Immunity protein 50 is the target, and the binder is a helical miniprotein of 84 residues.

Target sequence: MSASDWARLLDDPQSIQSLYDEEPDLSKCDLFHVLVDERRDSITLGFKTAQTPVRIKSEWEGKRYNSFTFYLVFSWVEQLAVQGWAAPAHKRVSIRRDPDEKLSVAITSEEASLLFRARSVVLSAARVGLVTSSV

Starting binder: SLLRKLNHKAIKATMDAFDEAVEKYQDAVEAGDKKKAEEIIKELEDIMKAAKEVLDAAGDDLEIDLMYLEFKKEFDDFAAFARQ

A model of the two together, with the target as the first chain:
């Protein structure tokens, strides 16, 4: 199996599989954004990776880029549990489909966890970018 | 909806303009042209204003919210670098 194997869990797996042979390992991405949105009944996770797509959208052709940013938007969120939340550098991200067909999501670090269940997940706002080096 | 499609086209146009300006900014930095880099930061400010207008017009559209948030972060990083 792939390291993360999360593409098959998306409502539309082609949204990421059209860009990668094997989707990025979420635990190796920079998780830079976590948003809990009560009004949308959603949780959004933002990821950035230096593992740029092997196939790019036509709208990205001709652009210079060295990074890929994407968001996973989980909907119909329930059983949200947060313990010890901080912004640690290293986080494990686990998504699995449970026997009741819902998704269980865990984001964990040494002293912190964010756990929830959701009915669906979609890829949103994916784009390539050009991260400024420290020169 | 039709309105949502129009808003997504508008934000995409600002994304393209932003990306082009970032490329010009990187070129100016590599050339050591601080005056040009500062001029491009001003251009990015105008693009950010246009993006904010799309955000405000879009209302409750999460994808546009996320795009704007990423633009804002990138802009702040570039502006901080330019002030060095």
């Amino acid at each position: 199996m792939s390291a993360s194997d999360w593409a098959r869990l998306l409502d539309d797996p082609q949204s990421i599989q059209s860009l990668y042979d094997e989707e990025p390992d979420l635990s190796k991405c920079d998780l830079f954004h976590v948003l809990v949105d009560e009004r949308r009944d959603s949780i959004t996770l933002g990821f950035k990776t230096a593992q740029t797509p092997v196939r790019i959208k036509s709208e990205w052709e001709g652009k210079r880029y060295n990074s890929f940013t994407f968001y996973l938007v989980f909907s119909w969120v329930e059983q949200l549990a947060v313990q010890g939340w901080a912004a640690p550098a290293h986080k494990r991200v686990s998504i699995r489909r449970d026997p009741d067909e819902k998704l269980s999501v865990a984001i964990t670090s040494e002293e912190a966890s964010l756990l929830f269940r959701a009915r669906s997940v979609v890829l949103s706002a994916a784009r390539v970018g050009l991260v400024t080096s420290s020169v | 909806s039709l309105l949502r499609k129009l808003n997504h086209k508008a934000i995409k146009a600002t994304m393209d303009a932003f990306d082009e300006a970032v490329e010009k900014y990187q070129d100016a930095v590599e050339a050591g042209d601080k005056k040009k880099a500062e001029e491009i930061i001003k251009e990015l400010e105008d693009i950010m204003k246009a993006a904010k207008e799309v955000l405000d017009a879009a209302g409750d559209d999460l994808e546009i919210d996320l795009m704007y948030l990423e633009f804002k972060k990138e802009f702040d990083d570039f502006a901080a670098f330019a002030r060095q």

The site is a set of strands bordered by loops. The target's strands present His33, Thr44, Thr69, Tyr71 and Val73 along with the basic Lys48 and Arg127. Its loops add Arg40, Lys63, Arg64 and a tail running from Leu130 to Val135. Binder helix 3 lies along the strands, while helix 1 meets the Lys63 loop and the tail.

All structures and binding effects here are computed, and none is measured in a laboratory. Each mutant is compared with the parent sequence, meaning the best design up to that point. Changes are always in the binder.

## Mutant 1: position 70

With Glu70 changed to Ile, affinity is estimated to be far higher than that of the parent sequence. The glutamate forms a salt bridge with target Lys48, whereas isoleucine rests against target Thr69, Tyr71 and Arg127. Covering this patch with a nonpolar side chain apparently outweighs losing both the bridge and a hydrogen bond from binder Gln26 to target Thr132. Ile70 is carried forward.

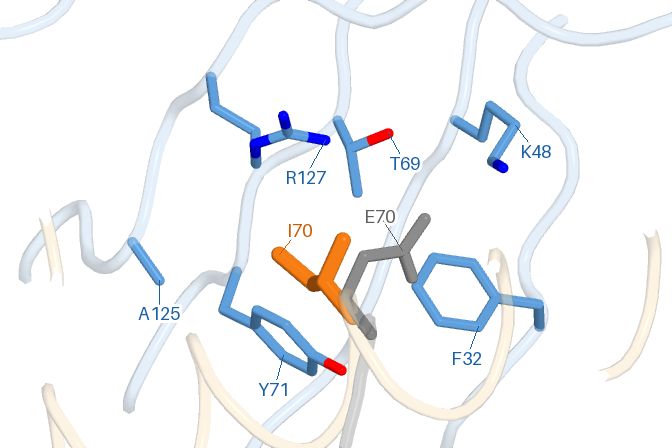
Glu70 to Ile near target Lys48, Thr69, Tyr71 and Arg127, with the old side chain gray, the new one orange and target residues blue. The close-ups each come from a single predicted structure, whose polar contacts are dashed; the description keeps to bonds found in a majority of the models.

## Mutant 2: position 20

In the Glu20 to Lys mutant, predicted recognition of the target is about equal to that of the parent sequence. Neither side chain makes a lasting contact with the target, which probably explains why this helix 1 position tolerates charge reversal. Glu20 stays.

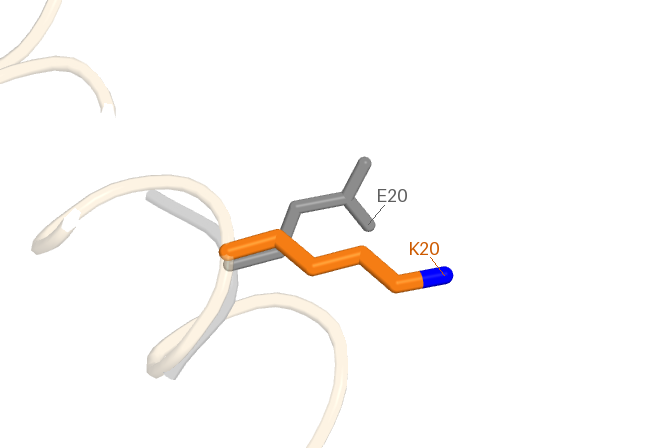
Glu20 to Lys, with no target residue near enough to draw.

## Mutant 3: positions 15 and 70

For Met15 to Lys with Ile70 to Leu, the predicted verdict is far worse. The binder shifts to a different pose. Lys15 loses methionine's contact with target Arg127, and Leu70 leaves the patch around target Tyr71 and only grazes target Arg40. Repulsion between lysine and arginine or leucine's different branching could be responsible. Neither change is kept.

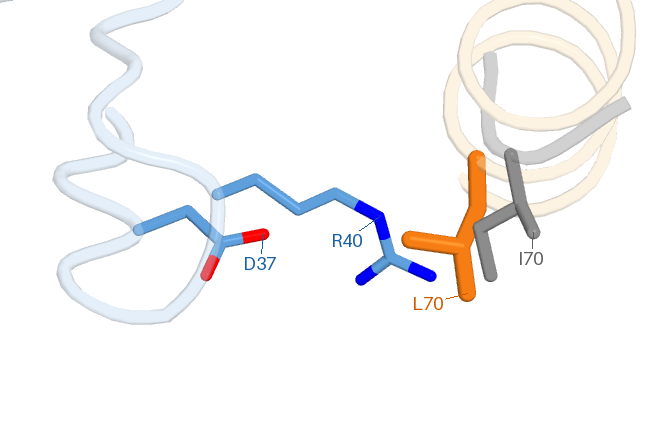
Ile70 to Leu near target Asp37 and Arg40, with the old binder laid onto the new pose.

## Mutant 4: positions 60, 65 and 74

Asp60 to Tyr, Asp65 to Ala and Glu74 to Asp are together expected to weaken the complex greatly. Positions 60 and 65 both give up salt bridges to target Arg40, and position 74 switches its bridge from target Arg127 to Lys48. Stripping Arg40 of its acidic partners is a plausible cause, though it is not tested separately. The parent sequence stands.

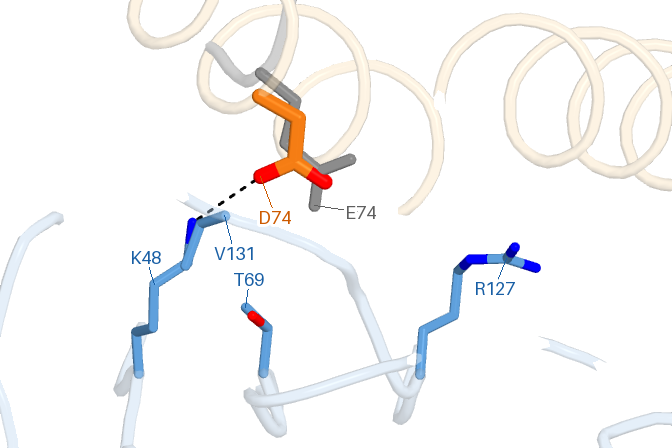
Glu74 to Asp with target Lys48, Thr69, Arg127 and Val131.

## Mutant 5: positions 15 and 65

Should Met15 to Glu and Asp65 to Met be adopted, the target is predicted to be held more tightly. Glu15 turns a packing contact with target Arg127 into a salt bridge. Met65 only brushes target Leu35 and Arg40, losing its bridge to the latter, and binder Asp60 trades its own Arg40 bridge for a backbone hydrogen bond. The new charge pair may account for the gain, and the Arg40 bridges appear dispensable here. Both changes are carried forward.

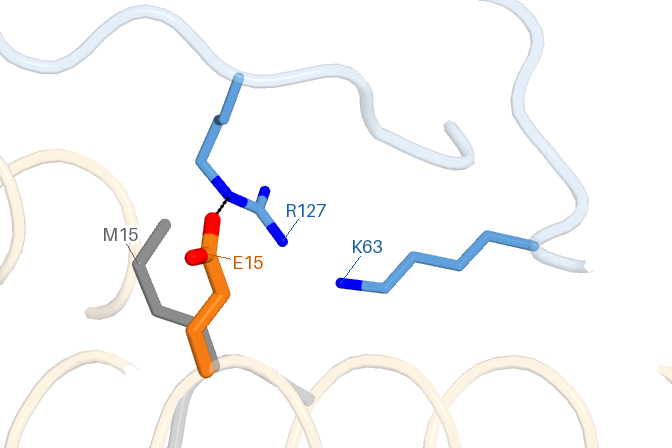
Met15 to Glu beside target Lys63 and Arg127.

## Mutant 6: positions 23, 74 and 78

Modeling suggests that Glu23 to Asp, Glu74 to Phe and Phe78 to Asn together loosen binding sharply. In the parent sequence, Glu23 makes hydrogen bonds and a salt bridge with target Arg64, Glu74 pairs with target Arg127, and Phe78 lies against target Thr132. The mutant cannot be placed reliably, so its contacts are unknown. It is set aside.

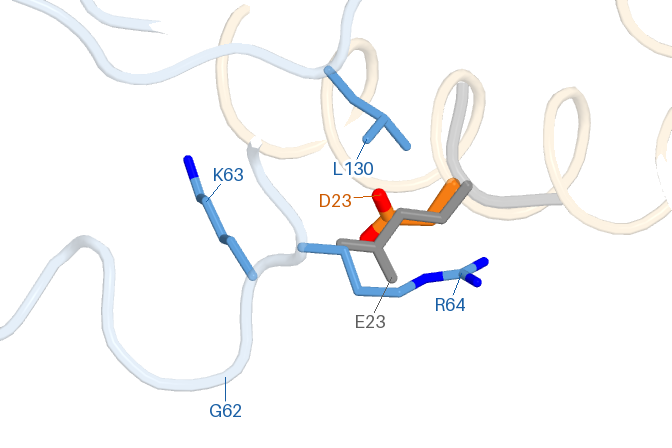
Glu23 to Asp near target Lys63, Arg64 and Leu130, with the mutant laid onto the earlier design's pose.

## Mutant 7: positions 23, 66 and 71

With Glu23 to Met, Leu66 to Trp and Phe71 to Asp, estimated affinity is far below that of the parent sequence. No dependable pose emerges. Methionine cannot pair with the charge of target Arg64, tryptophan may crowd the spot leucine fills at target Thr44 and Tyr71, and aspartate lacks the ring that leans on target Arg127. None is retained.

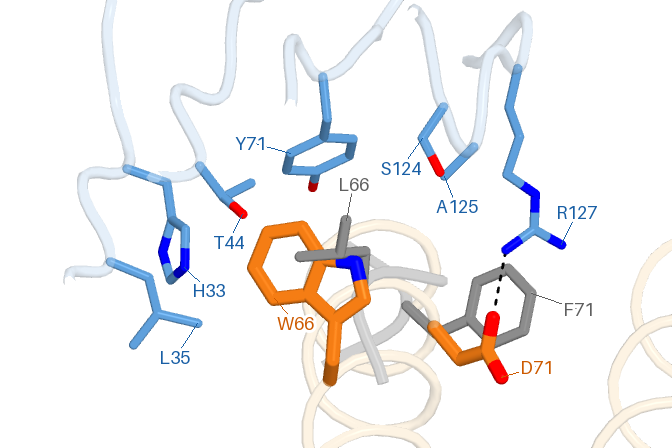
Leu66 to Trp and Phe71 to Asp with target Thr44, Tyr71 and Arg127.

## Mutant 8: positions 12, 66 and 78

In the mutant combining Lys12 to Glu, Leu66 to Met and Phe78 to Ile, computed recognition is much poorer. Its pose is uncertain. Lys12 ordinarily bridges to target Glu59, so an acid here could be repelled, and the other changes may disturb packing at target Thr44, Tyr71 and Thr132. The parent sequence remains.

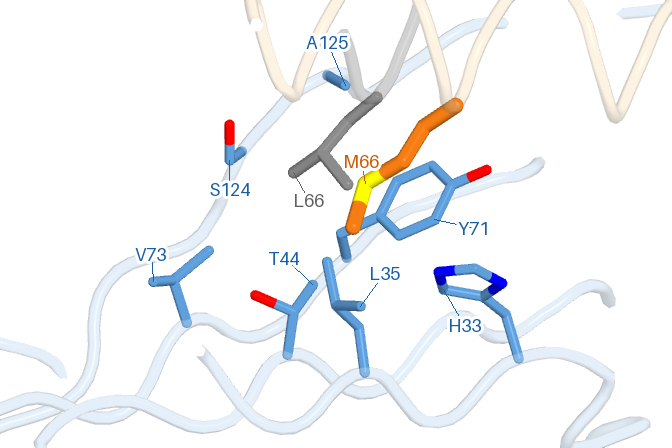
Leu66 to Met among target Leu35, Thr44, Tyr71 and Val73.

## Mutant 9: positions 15, 66 and 71

For Glu15 to Met, Leu66 to Trp and Phe71 to Gln, the computed call is far worse. There is no trustworthy pose to inspect. The changes remove an acid and a ring that both engage target Arg127, and again put a bulky residue at position 66. Either could contribute, and all are dropped.

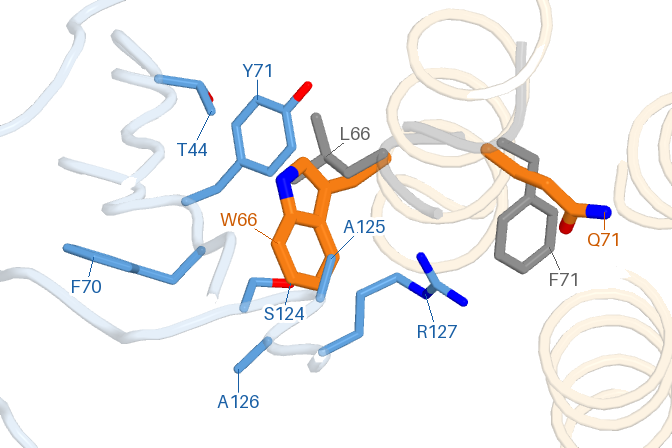
Leu66 to Trp and Phe71 to Gln near target Thr44, Tyr71 and Arg127, with the mutant laid onto the earlier design's pose.

## Mutant 10: positions 27 and 63

Asp27 to Glu with Glu63 to Asp is expected to weaken the complex. Asp63 turns a light touch on target Ser124 into a hydrogen bond. However, target Arg64 loses its bridges to binder positions 27 and 23 and a backbone hydrogen bond with the latter, pairing with binder Glu30 instead. Both changes preserve charge, so side-chain length seems to matter. Neither is kept.

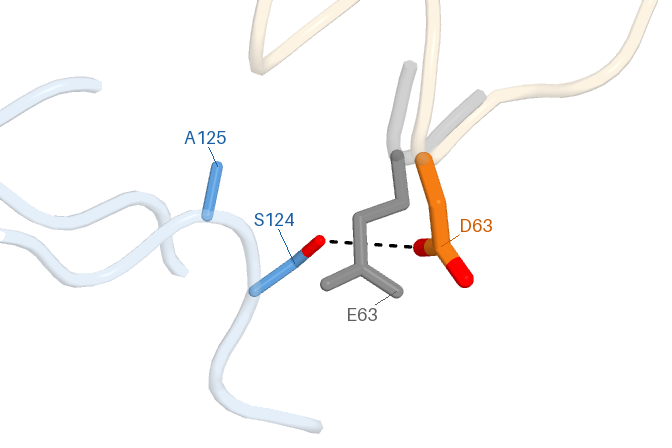
Glu63 to Asp beside target Ser124 and Ala125.

## Mutant 11: positions 66, 67 and 69

Should Leu66 to His, Met67 to Val and Leu69 to Ser be adopted, the predicted hold on the target becomes far weaker. The original residues cover target Thr44, Tyr71, Ala125 and His33. Smaller or more polar replacements probably erode that nonpolar face, although the mutant's placement is too uncertain to confirm this. The parent sequence is unchanged.

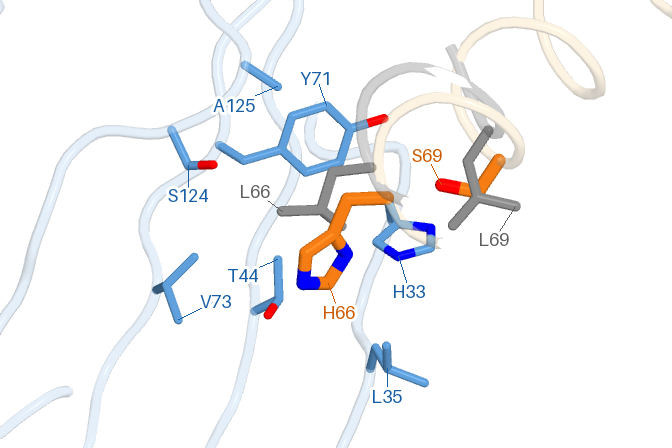
Leu66 to His and Leu69 to Ser with target His33, Thr44 and Tyr71.

## Mutant 12: positions 71, 74 and 78

The modeled complex suggests that Phe71 to Leu, Glu74 to Asp and Phe78 to Ile together tighten binding. Asp74 bridges to target Lys48 as well as Arg127, Ile78 preserves the contact with target Thr132, and Leu71 touches Arg127 less than the ring does. Binder Glu15 loses its bridge, and Glu23 loses a bridge and a backbone hydrogen bond to target Arg64, which gains binder Glu30.

The extra pairing at position 74 may help, but Asp74 and Ile78 also occur in mutants 4 and 8, respectively, so credit belongs to the combination. All three changes are carried forward.

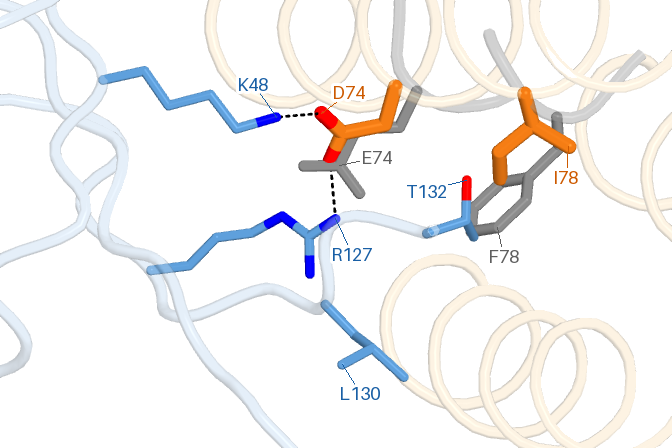
Glu74 to Asp and Phe78 to Ile with target Lys48, Arg127, Leu130 and Thr132.

## Mutant 13: positions 16, 23 and 66

With Asp16 to Tyr, Glu23 to Asp and Leu66 to Met, affinity is estimated to be much lower than that of the parent sequence. Tyr16 forfeits the bridge to target Lys63, while Asp23 forms one with target Arg64. Met66 spreads onto target Val73, Ser124 and Ala125, but binder Leu62 and Met67 lose their packing. These losses may outweigh the new contacts. The mutant is not retained.

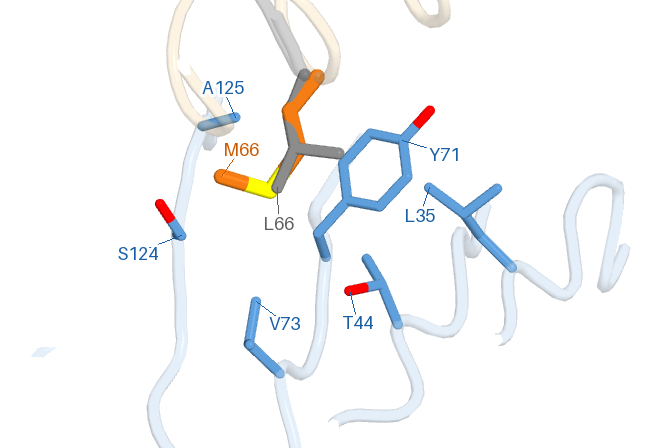
Leu66 to Met against target Thr44, Tyr71, Val73, Ser124 and Ala125.

## Mutant 14: positions 14, 22 and 70

In the mutant with Thr14 to Ile, Val22 to Ala and Ile70 to Met, predicted recognition roughly matches the parent sequence. Position 14 has no stable contact either way, and Ala22 retains little of valine's contact with target Leu130. Met70 covers the same patch as isoleucine plus target Ala126, suggesting that another nonpolar residue can serve, though gains and losses may cancel. The parent sequence stays.

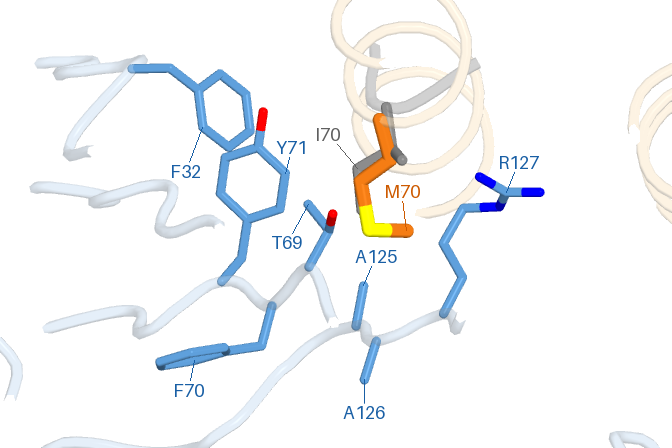
Ile70 to Met with target Thr69, Tyr71, Ala125, Ala126 and Arg127.

## Mutant 15: position 25

For Tyr25 to Gln, the prediction is no appreciable difference. Glutamine loses the ring's contact with target Thr132, which therefore seems nonessential. Elsewhere, target Arg127 exchanges its bridge with binder Asp74 for one with Glu15. Tyr25 remains.

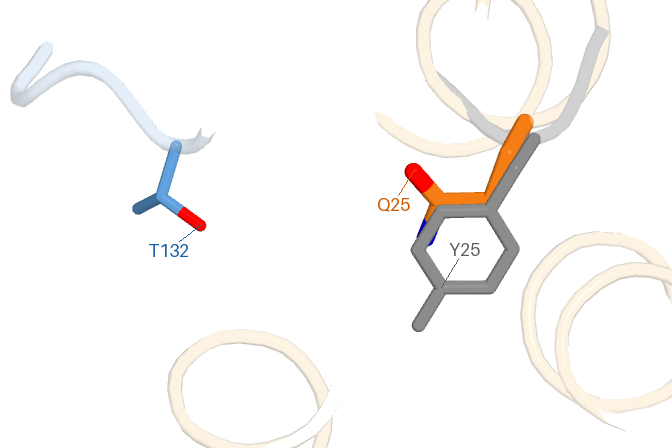
Tyr25 to Gln beside target Thr132.

## Mutant 16: position 18

Phe18 to Arg is expected to weaken the complex severely. Phenylalanine only skims target Arg127, but arginine brings a like charge close to it. Binder Asp74 loses its bridge to that residue, and binder Met67 and Ile78 lose their packing. Repulsion is the likely cause, and Phe18 stays.

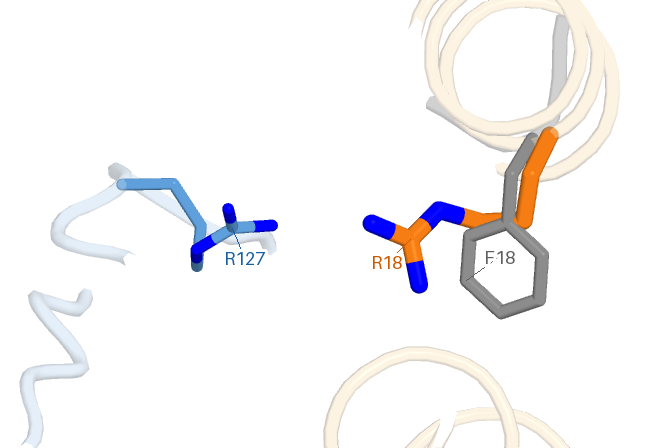
Phe18 to Arg beside target Arg127.

## The resulting design

Mutant 12 is the best overall, with a confidently modeled interface and predicted binding far better than the start. It carries Met15 to Glu, Asp65 to Met, Glu70 to Ile, Phe71 to Leu, Glu74 to Asp and Phe78 to Ile.

Final binder: SLLRKLNHKAIKATEDAFDEAVEKYQDAVEAGDKKKAEEIIKELEDIMKAAKEVLDAAGDDLEIMLMYLILKKDFDDIAAFARQ

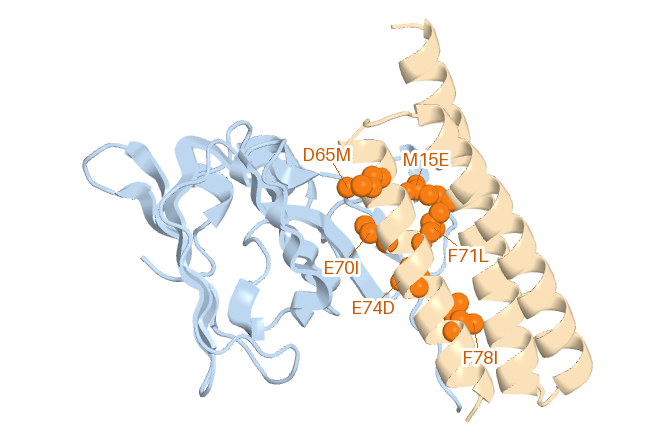
The final complex, with the target pale blue, the binder pale orange and side chains that differ from the start as orange spheres.

The predictions favor a nonpolar helix 3 face against the target's strands, built from binder Leu62, Leu66, Met67, Leu69 and Ile70. Position 70 has the clearest evidence, with isoleucine far preferred to glutamate and methionine apparently tolerated. Binder Ile78 and Phe81 extend the packing to the target's tail.

Around that face, the models favor acids: binder Asp16 and Asp19 at target Lys63, binder Glu23, Asp27 and Glu30 at target Arg64, and binder Asp74 between target Lys48 and Arg127. Binder Lys12 complements target Glu59, while binder positions 20 and 25 look permissive.

Above all, the predictions disfavor positive charge beside target Arg127. Replacing binder Leu66 or Glu23 also warrants caution, since every such mutant fares far worse in the models, although each carries other changes too.